Client: I want to understand the surface of a bacterial CinA family protein that a 73-residue minibinder covers, and what makes a binder better there.
The target's sequence: MPLSPEERIKRALTGAGETLALAESCTGGLIASRITGVAGSSEYFDRGLVTYSQRAKAELLGVSGEIFRLYGEVSEECALAMARGLLERHGATVAASVTGIAGPGGGTPEKPVGTVWIAWGGPEGLTSELLSLSGDRAAVQARAAGEVLLRLAVFAEKRRRKG
The starting binder, our first reference: SELADDLLDTRSKVKSAGHSFKREVKDAKIEYEEKKASPSSGVTVEEAFIEMIRKIIEAPITLVKDVIKALNQ

Computed backbone of the complex, before any changes:
């Protein structure tokens, strides 16, 4: 069996002077849980913030109230601002964020249940991506966490090769 | 596989560039409407409109640069 994304992340970040931080909303800490489930993650993993409310996103990550007003919490702009907050306020060299609608309620025609925005990267730049996930609440949460971990693994491995 | 990872990464970055393009255009329009609705002493409505147009014209250039960067990584 190939290494899991979280094992790939450990291999890529350990001993590289990297500090991983996470900002989770709809996933509720599932990404951090998978990271810490791998022994030795404390060598690179610094913090996971569960910023479930707008107030928490603003206070902990510096997400502007303008973003909430103009684009909402479940938006590319919010995901990017959350990840940027990890880089700028929390000392991360590698960051990832997730915000979305796990359901069963909270969806709209424009942003149905399963709408999840993620962002990841480092000081050199962030990538964002819209995910459209199916399944019940638990499935959406688990799938969102898995997609973030996969993209972090790929990012970390590519950065390790460049560095 | 490494090829599959590279394709995923490229796809994600191209998608991100497209979303950034749409956001830049949307933000330029929103910023203009806000300045039009509540003018400041430092910026006229005409100046705000010209700035919006400049940003909208520049957005496709940024998109092309981002896509090229994603394809060449």
């Amino acid at each position: 069996m190939p290494l899991s994304p979280e094992e790939r992340i450990k291999r890529a970040l350990t001993g590289a002077g990297e500090t991983l931080a996470l900002a989770e909303s709809c996933t509720g800490g599932l990404i951090a849980s998978r990271i810490t489930g791998v022994a030795g993650s404390s060598e690179y993993f610094d913090r996971g913030l569960v910023t479930y409310s707008q107030r928490a996103k603003a206070e902990l990550l510096g997400v502007s109230g303008e973003i909430f007003r103009l684009y909402g919490e479940v938006s590319e702009e919010c995901a990017l601002a959350m990840a940027r907050g990890l880089l700028e306020r929390h000392g991360a060299t590698v960051a990832a964020s997730v915000t979305g609608i796990a359901g069963p309620g909270g969806g709209t025609p424009e942003k149905p249940v399963g709408t999840v925005w993620i962002a990841w990267g480092g000081p050199e730049g962030l990538t964002s991506e819209l995910l459209s996930l199916s399944g019940d609440r638990a499935a959406v949460q688990a799938r969102a966490a898995g997609e973030v971990l996969l993209r972090l693994a790929v990012f970390a491995e590519k950065r390790r090769r460049k560095g | 596989s490494e090829l599959a990872d590279d394709l995923l990464d490229t796809r994600s970055k191209v998608k991100s560039a497209g979303h950034s393009f749409k956001r830049e255009v949307k933000d330029a329009k929103i910023e203009y409407e806000e300045k039009k609705a509540s003018p400041s002493s430092g910026v006229t409505v005409e100046e705000a409109f010209i700035e919006m147009i400049r940003k909208i014209i520049e957005a496709p250039i940024t998109l092309v640069k981002d896509v090229i960067k994603a394809l060449n990584q």
What does that surface look like?

Consultant: It is a mixed patch of helices and strands. One end offers the target's Arg8, Leu150, Val154 and Lys158. The middle has strand residues Trp117, Trp120, Ser128 and Glu129. The far end offers Tyr71, Glu76 and Glu77. The binder meets it with its first helix: Asp5, Asp6, Leu8 and Asp9 at the first end, Arg11, Ser12, Lys15, Ser16 and His19 in the middle, then Arg23 and Asp27. The structures and the effects are all computed: each effect comes from comparing how a structure prediction model scores the interfaces. Whether any of these designs really binds is unknown. A change is carried forward only if it is predicted to improve on the reference.

Client: Would L8I tighten or loosen the grip on the target?

Consultant: Loosen it, by a large predicted margin, so the reference stays. Leu8 sits on the first helix and packs against the target's Leu150. With Ile8 the model no longer settles on a trustworthy pose. Both side chains are greasy and equal in size, so the branched shape of Ile may be what fits poorly.

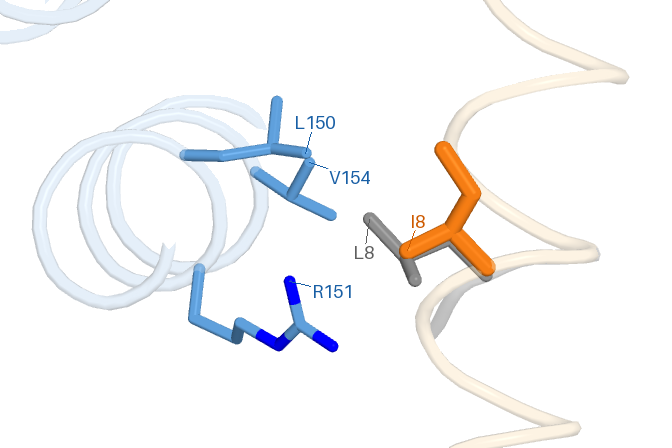
Close-up of L8I, with the old side chain gray, the new one orange, and the target's Leu150, Arg151 and Val154 blue. These views use one predicted model apiece and draw its polar contacts as dashes; some don't hold up in repeat predictions, and the text doesn't count them.

Client: What happens to affinity for the target when Q73N is introduced into the binder?

Consultant: Predicted affinity holds about steady, and the change is not kept. Gln73 is in the loop at the very end of the chain and makes no lasting contact. Asn73 only grazes the target's Lys158, which probably adds too little to matter.

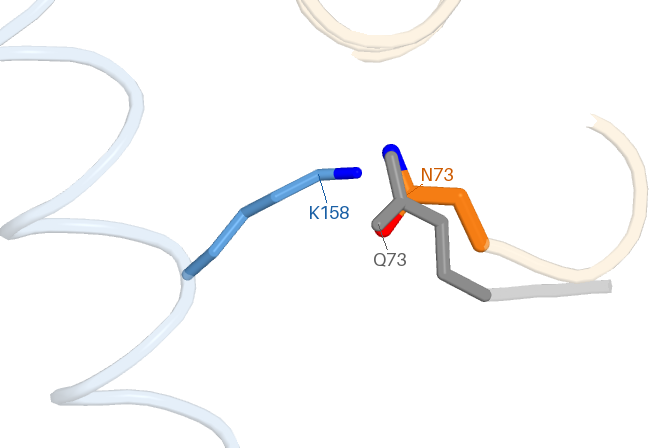
Close-up of Q73N beside the target's Lys158.

Client: True or false: D5E makes the binder a weaker binder of the target.

Consultant: True; it is predicted to be far weaker, and the reference stands. Asp5 forms a salt bridge with the target's Arg8 and packs on Val154, although the acidic Glu157 is also close. Glu5 keeps the negative charge, yet the pose is no longer reliable. The longer side chain may not fit here.

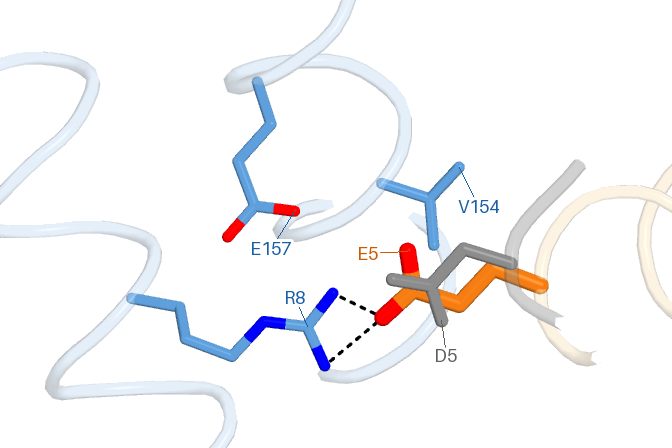
Close-up of D5E with the target's Arg8, Val154 and Glu157.

Client: Tighter or looser binding after K26D?

Consultant: Neither, really; the prediction is about level, so Lys26 remains. Late in the first helix, Lys26 just brushes the target's Leu70, and Asp26 has no steady contact. Nearby, Arg23 now packs on Tyr71, but Ser16 loses its hydrogen bond to the backbone of Ser128 and Asp27 loses its own to Tyr71. The contacts alone don't show why this evens out.

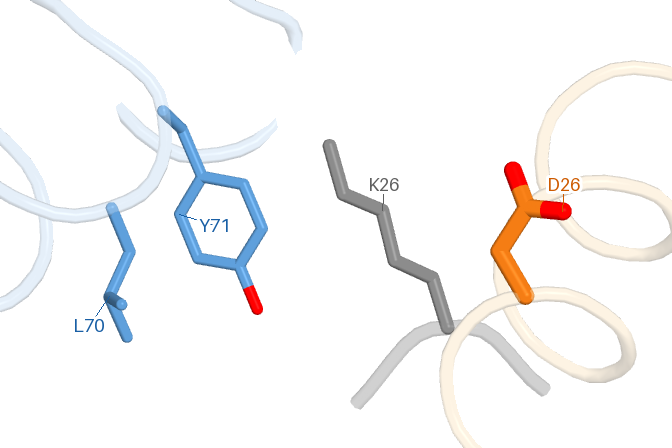
Close-up of K26D with the target's Leu70 and Tyr71.

Client: Is it correct to say that the E2D variant outperforms the reference in binding the target?

Consultant: Incorrect; predicted performance is on par, and the change is dropped. Glu2, near the start of the chain, has only a slight touch on the target's Arg161. The shorter Asp2 loses it, while Leu8 also comes to pack on Arg151. So little contact was at stake that a flat result is unsurprising.

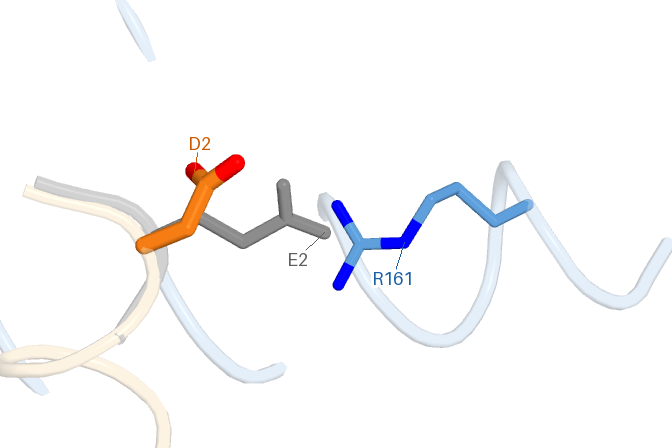
Close-up of E2D with the target's Arg161.

Client: In a hypothetical where the reference acquires S12N, which direction would binding move?

Consultant: Sharply downward, according to the prediction, so Ser12 stays. Mid-helix, Ser12 packs on the target's Trp120 and hydrogen-bonds to Glu129. Asn12 is also polar, but leaves no dependable pose. Its extra bulk may be too much for this spot.

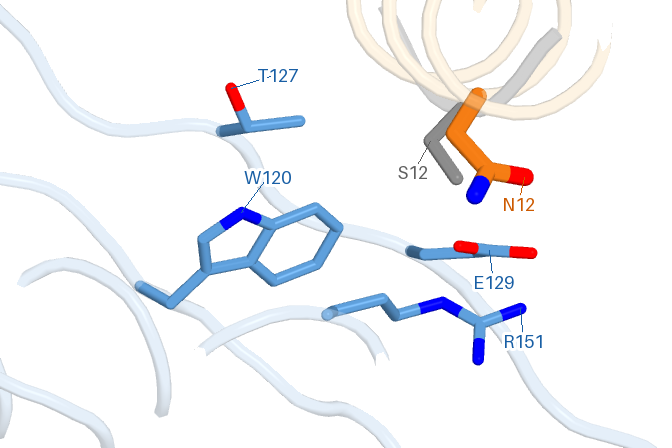
Close-up of S12N, the variant laid onto the earlier design's pose, with the target's Trp120, Thr127, Glu129 and Arg151.

Client: Would D6H, K15R and R23L together tighten or loosen the grip on the target?

Consultant: Loosen it, with a large predicted loss, and none of the three is kept. In the reference, Asp6 forms a salt bridge with the target's Lys158, Lys15 forms one with Glu129, and Arg23 packs on Glu77. The candidate has no dependable pose. D6H and R23L each remove a charge that suits its surroundings, while K15R keeps its charge, but the trio can't tell us which change does the harm.

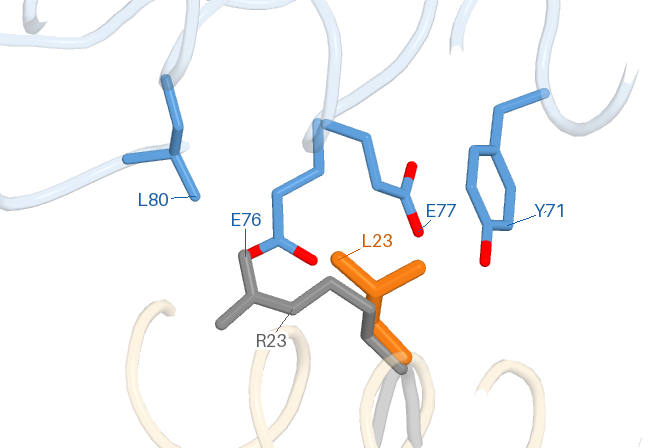
Close-up of R23L, the variant laid onto the earlier design's pose, with the target's Tyr71, Glu76, Glu77 and Leu80.

Client: What happens to affinity when E34D is introduced?

Consultant: It is predicted to stay about the same, so Glu34 remains. Near the far end of the helix, Glu34 forms a salt bridge with the target's Arg69. The shorter Asp34 makes no steady contact. Losing that bridge costs almost nothing in the prediction, which suggests that it contributes little.

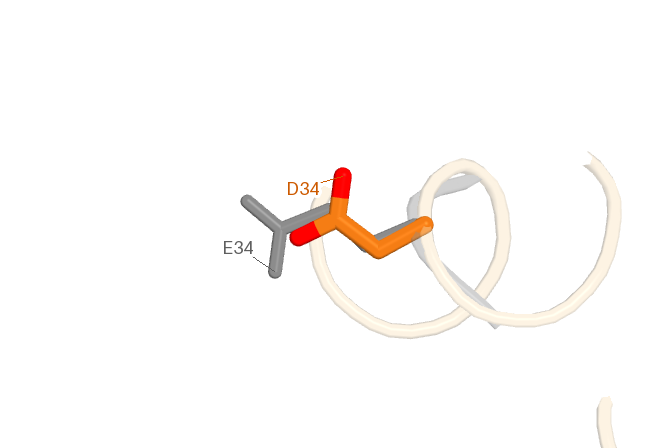
Close-up of E34D, the old binder laid onto the new pose, with no target residue close enough to be drawn.

Client: True or false: H19N makes the binder a weaker binder.

Consultant: False; it is predicted to become a stronger one, and Asn19 joins the reference. His19, in the middle of the helix, packs on the target's Trp117 and Leu130. Asn19 keeps only the Trp117 contact. With fewer contacts and a better prediction, the contacts do not explain the gain.

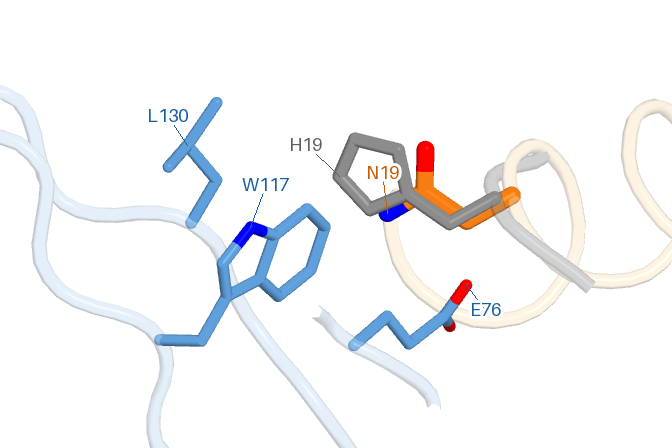
Close-up of H19N with the target's Glu76, Trp117 and Leu130.

Client: Tighter or looser binding after D9E?

Consultant: Looser, by prediction, so Asp9 stays. Asp9 packs on the target's Val154 and Lys158. Glu9 keeps both contacts and even adds a salt bridge with Lys158. On paper that looks like an improvement, so the contacts leave the loss unexplained.

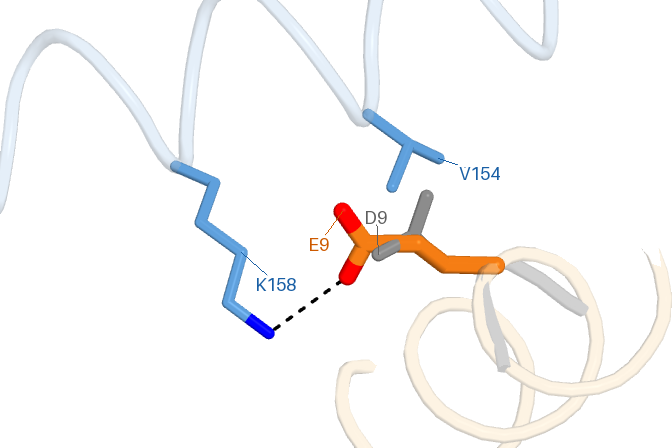
Close-up of D9E with the target's Val154 and Lys158.

Client: Is it correct to say that L8Y outperforms the reference?

Consultant: Incorrect; it is predicted to do far worse, and Leu8 is retained. Leu8 packs on the target's Leu150, whereas Tyr8 leaves the model without a convincing pose. Tyr is a larger, aromatic side chain with a polar end, and probably doesn't fit where Leu does.

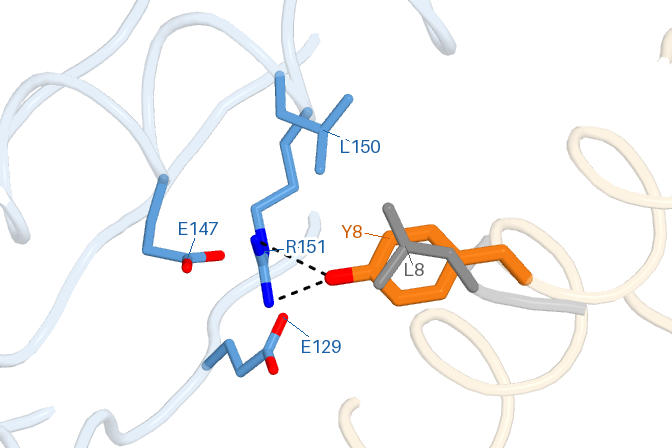
Close-up of L8Y with the target's Glu129, Glu147, Leu150 and Arg151.

Client: If the reference acquires S16V, which direction would binding move?

Consultant: Steeply downward, the model suggests, and the change is rejected. The side chain of Ser16 hydrogen-bonds to the target's Ser128, including its backbone. No reliable pose survives with Val16. Val's side chain cannot hydrogen-bond, which likely matters beside this polar strand.

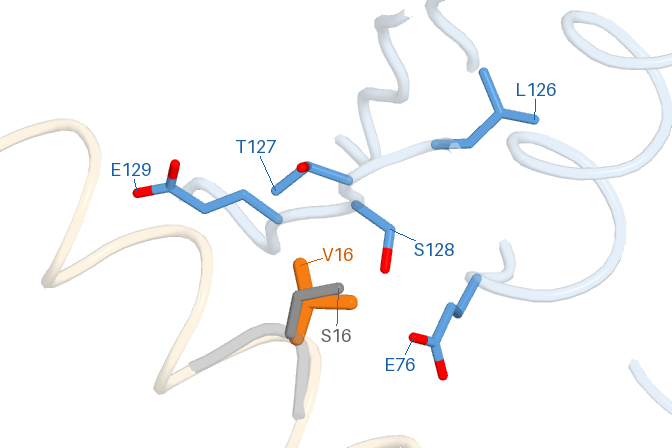
Close-up of S16V, the variant laid onto the earlier design's pose, with the target's Glu76, Leu126, Thr127, Ser128 and Glu129.

Client: Would S20A, I30K and Q73N together tighten or loosen the grip?

Consultant: Tighten it, by prediction, and all three enter the reference. Ser20 had a faint touch on the target's Glu76, and Ala20 has none. Ile30 had no steady contact, while Lys30 comes within slight reach of Glu66. At the chain's end, Asn73 packs on Lys158, which Gln73 only grazed. Asn19 also gains packing on Glu76. Q73N alone was flat against the starting design, but the gain can't be assigned to any one of the three.

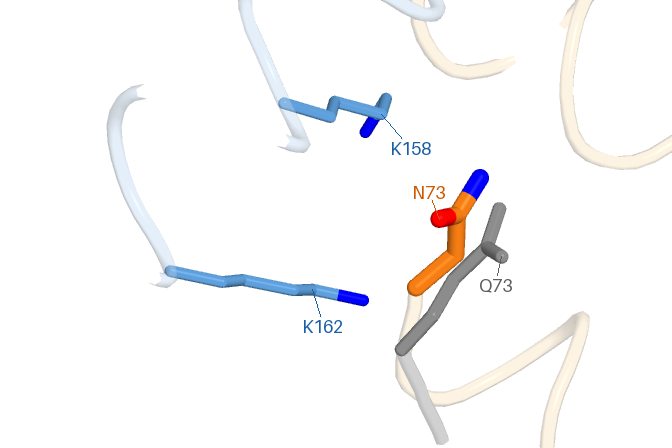
Close-up of Q73N, from the candidate that also carries S20A and I30K, with the target's Lys158 and Lys162.

Client: What happens to affinity when D5S is introduced?

Consultant: It falls a long way in the prediction, so Asp5 stays. Ser5 still packs on the target's Val154 and replaces the salt bridge to Arg8 with a hydrogen bond. Asp9 even gains a salt bridge with Lys158. The likely cost is the lost negative charge opposite Arg8. Since D5E kept that charge and also did badly, length seems to matter too.

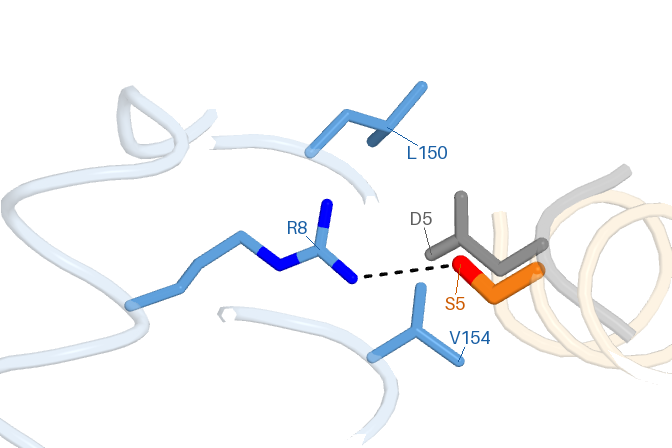
Close-up of D5S with the target's Arg8, Leu150 and Val154.

Client: True or false: D6W, D9G and R11K together make the binder weaker.

Consultant: True; the predicted drop is large, and the reference is unchanged. Asp6 has its salt bridge with the target's Lys158, Asp9 packs on Val154 and Lys158, and Arg11 forms a salt bridge with Glu129. The triple candidate has no trustworthy pose. Two acids facing Lys158 vanish at once, a plausible cause, but the changes cannot be judged separately.

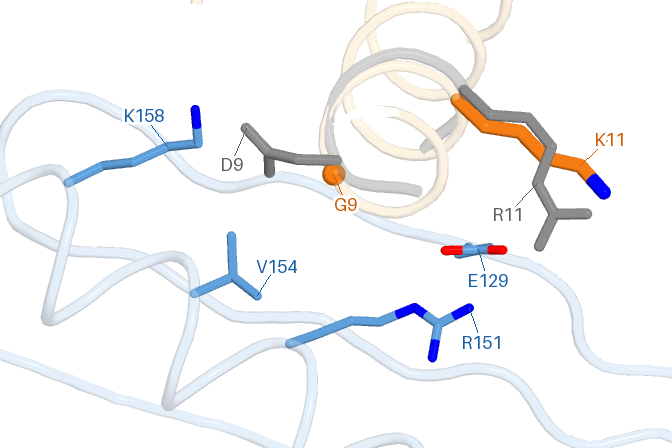
Close-up of D9G and R11K, the variant laid onto the earlier design's pose, with the target's Glu129, Arg151, Val154 and Lys158.

Client: Tighter or looser binding after L8K?

Consultant: Much looser, by prediction, and Leu8 stays. In place of Leu8's packing on the target's Leu150, Lys8 yields no pose worth trusting. A positive charge suits neither greasy Leu150 nor the neighboring Arg151, which is probably the problem.

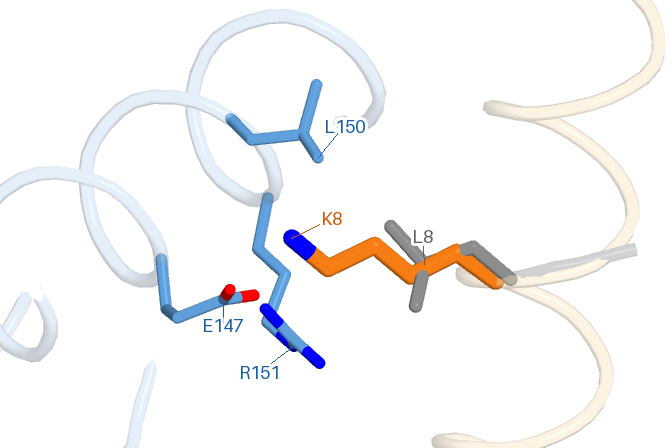
Close-up of L8K, the variant laid onto the earlier design's pose, with the target's Glu147, Leu150 and Arg151.

Client: L8I again, now on the updated reference: is it correct to say that it outperforms?

Consultant: Incorrect; it is predicted to underperform, though less drastically than in the starting design. This time there is a pose, but Ile8 only skims the target's Leu150 and Arg151. Asp9 gains a salt bridge with Lys158 and Asn73 a hydrogen bond to the same residue. Those gains apparently don't make up for the weaker packing, and Leu8 remains.

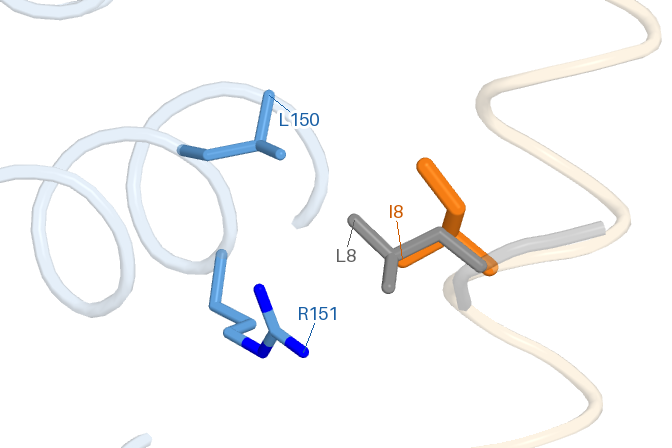
Close-up of L8I in the updated reference, with the target's Leu150 and Arg151.

Client: If the reference acquires K26R, which direction would binding move?

Consultant: Upward, by prediction, and Arg26 is carried forward. Lys26 scarcely met the target's Tyr71. Arg26 packs on it, hydrogen-bonds to it and forms a salt bridge with Glu77. Arg's larger, positively charged side chain plausibly suits an aromatic ring beside an acid. Arg23 also packs on Glu76, and Asp9 gains a salt bridge with Lys158.

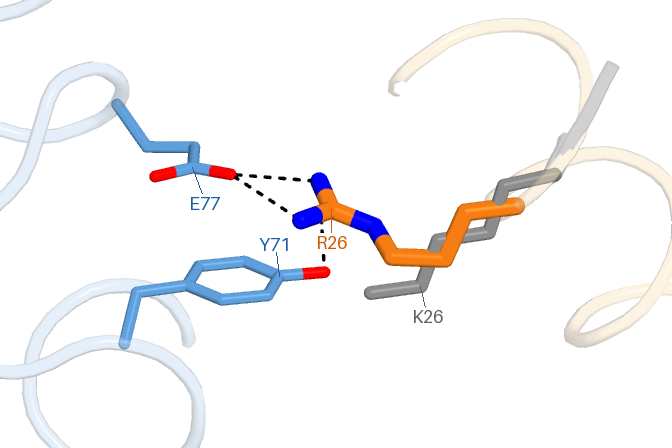
Close-up of K26R with the target's Tyr71 and Glu77.

Client: With Arg26 in place, would L8I tighten or loosen the grip?

Consultant: Neither, likely; the prediction is about even, so Leu8 stays. Ile8 again makes only light contact with the target's Leu150 and Arg151. Asn73 gains a hydrogen bond to Lys158, while Asp9 loses its packing there. Perhaps the contacts from Arg26 make the interface less dependent on position 8, but the contacts don't prove it.

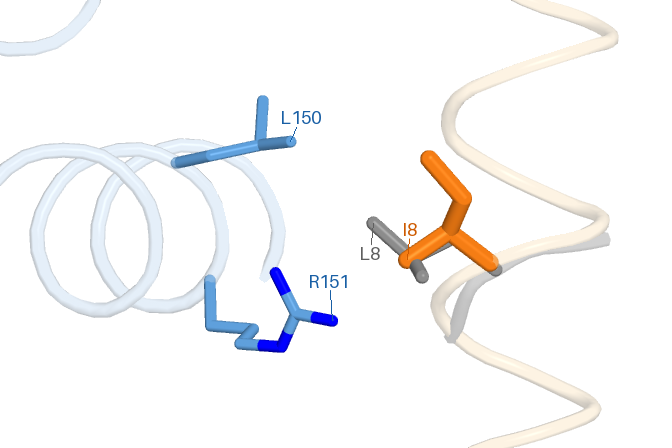
Close-up of L8I in the reference carrying Arg26, with the target's Leu150 and Arg151.

Client: Which design is the overall best?

Consultant: The reference with Arg26, which carries H19N, S20A, K26R, I30K and Q73N. It is predicted to bind far better than the starting design, with a confident modelled interface. There, Lys30 forms a salt bridge with the target's Glu66 and packs on Leu70.
The final binder: SELADDLLDTRSKVKSAGNAFKREVRDAKKEYEEKKASPSSGVTVEEAFIEMIRKIIEAPITLVKDVIKALNN

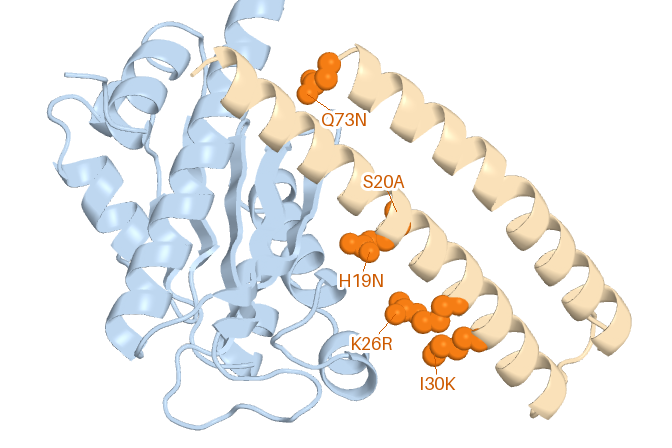
The whole final complex, target pale blue and binder pale orange, with the side chains that differ from the start as orange spheres.

Client: So what does this target want from a binder?

Consultant: The predictions favor one helix whose charges change along its length. At the first end, keep Asp5 opposite the target's Arg8; neither Glu nor Ser replaces it well. Asp9 is favored over Glu. Asp6 pairs with Lys158, but it was changed only alongside others, so its own weight is uncertain. Leu8 should stay greasy and compact against Leu150: Tyr and Lys are predicted to be very costly, and Ile ranges from very costly to neutral depending on the rest of the design.

In the middle, keep Ser12 and Ser16, small and polar, near Trp120, Ser128 and Glu129. Arg11 and Lys15 both have acidic Glu129 as a partner, though neither was tested alone. Asn is favored over His at position 19, for reasons the contacts don't reveal.

At the far end, positive charge suits the acidic surface. Arg26 is the clearest case, reaching Tyr71 and Glu77. Arg23 and Lys30 fit the same pattern, but were changed only in combination. Positions 2 and 34 tolerated shortening, and Q73N alone made little difference. Avoid extra bulk at Ser12, loss of hydrogen bonding at Ser16, and the assumption that an added salt bridge must help: D9E gained one and was still predicted to be worse.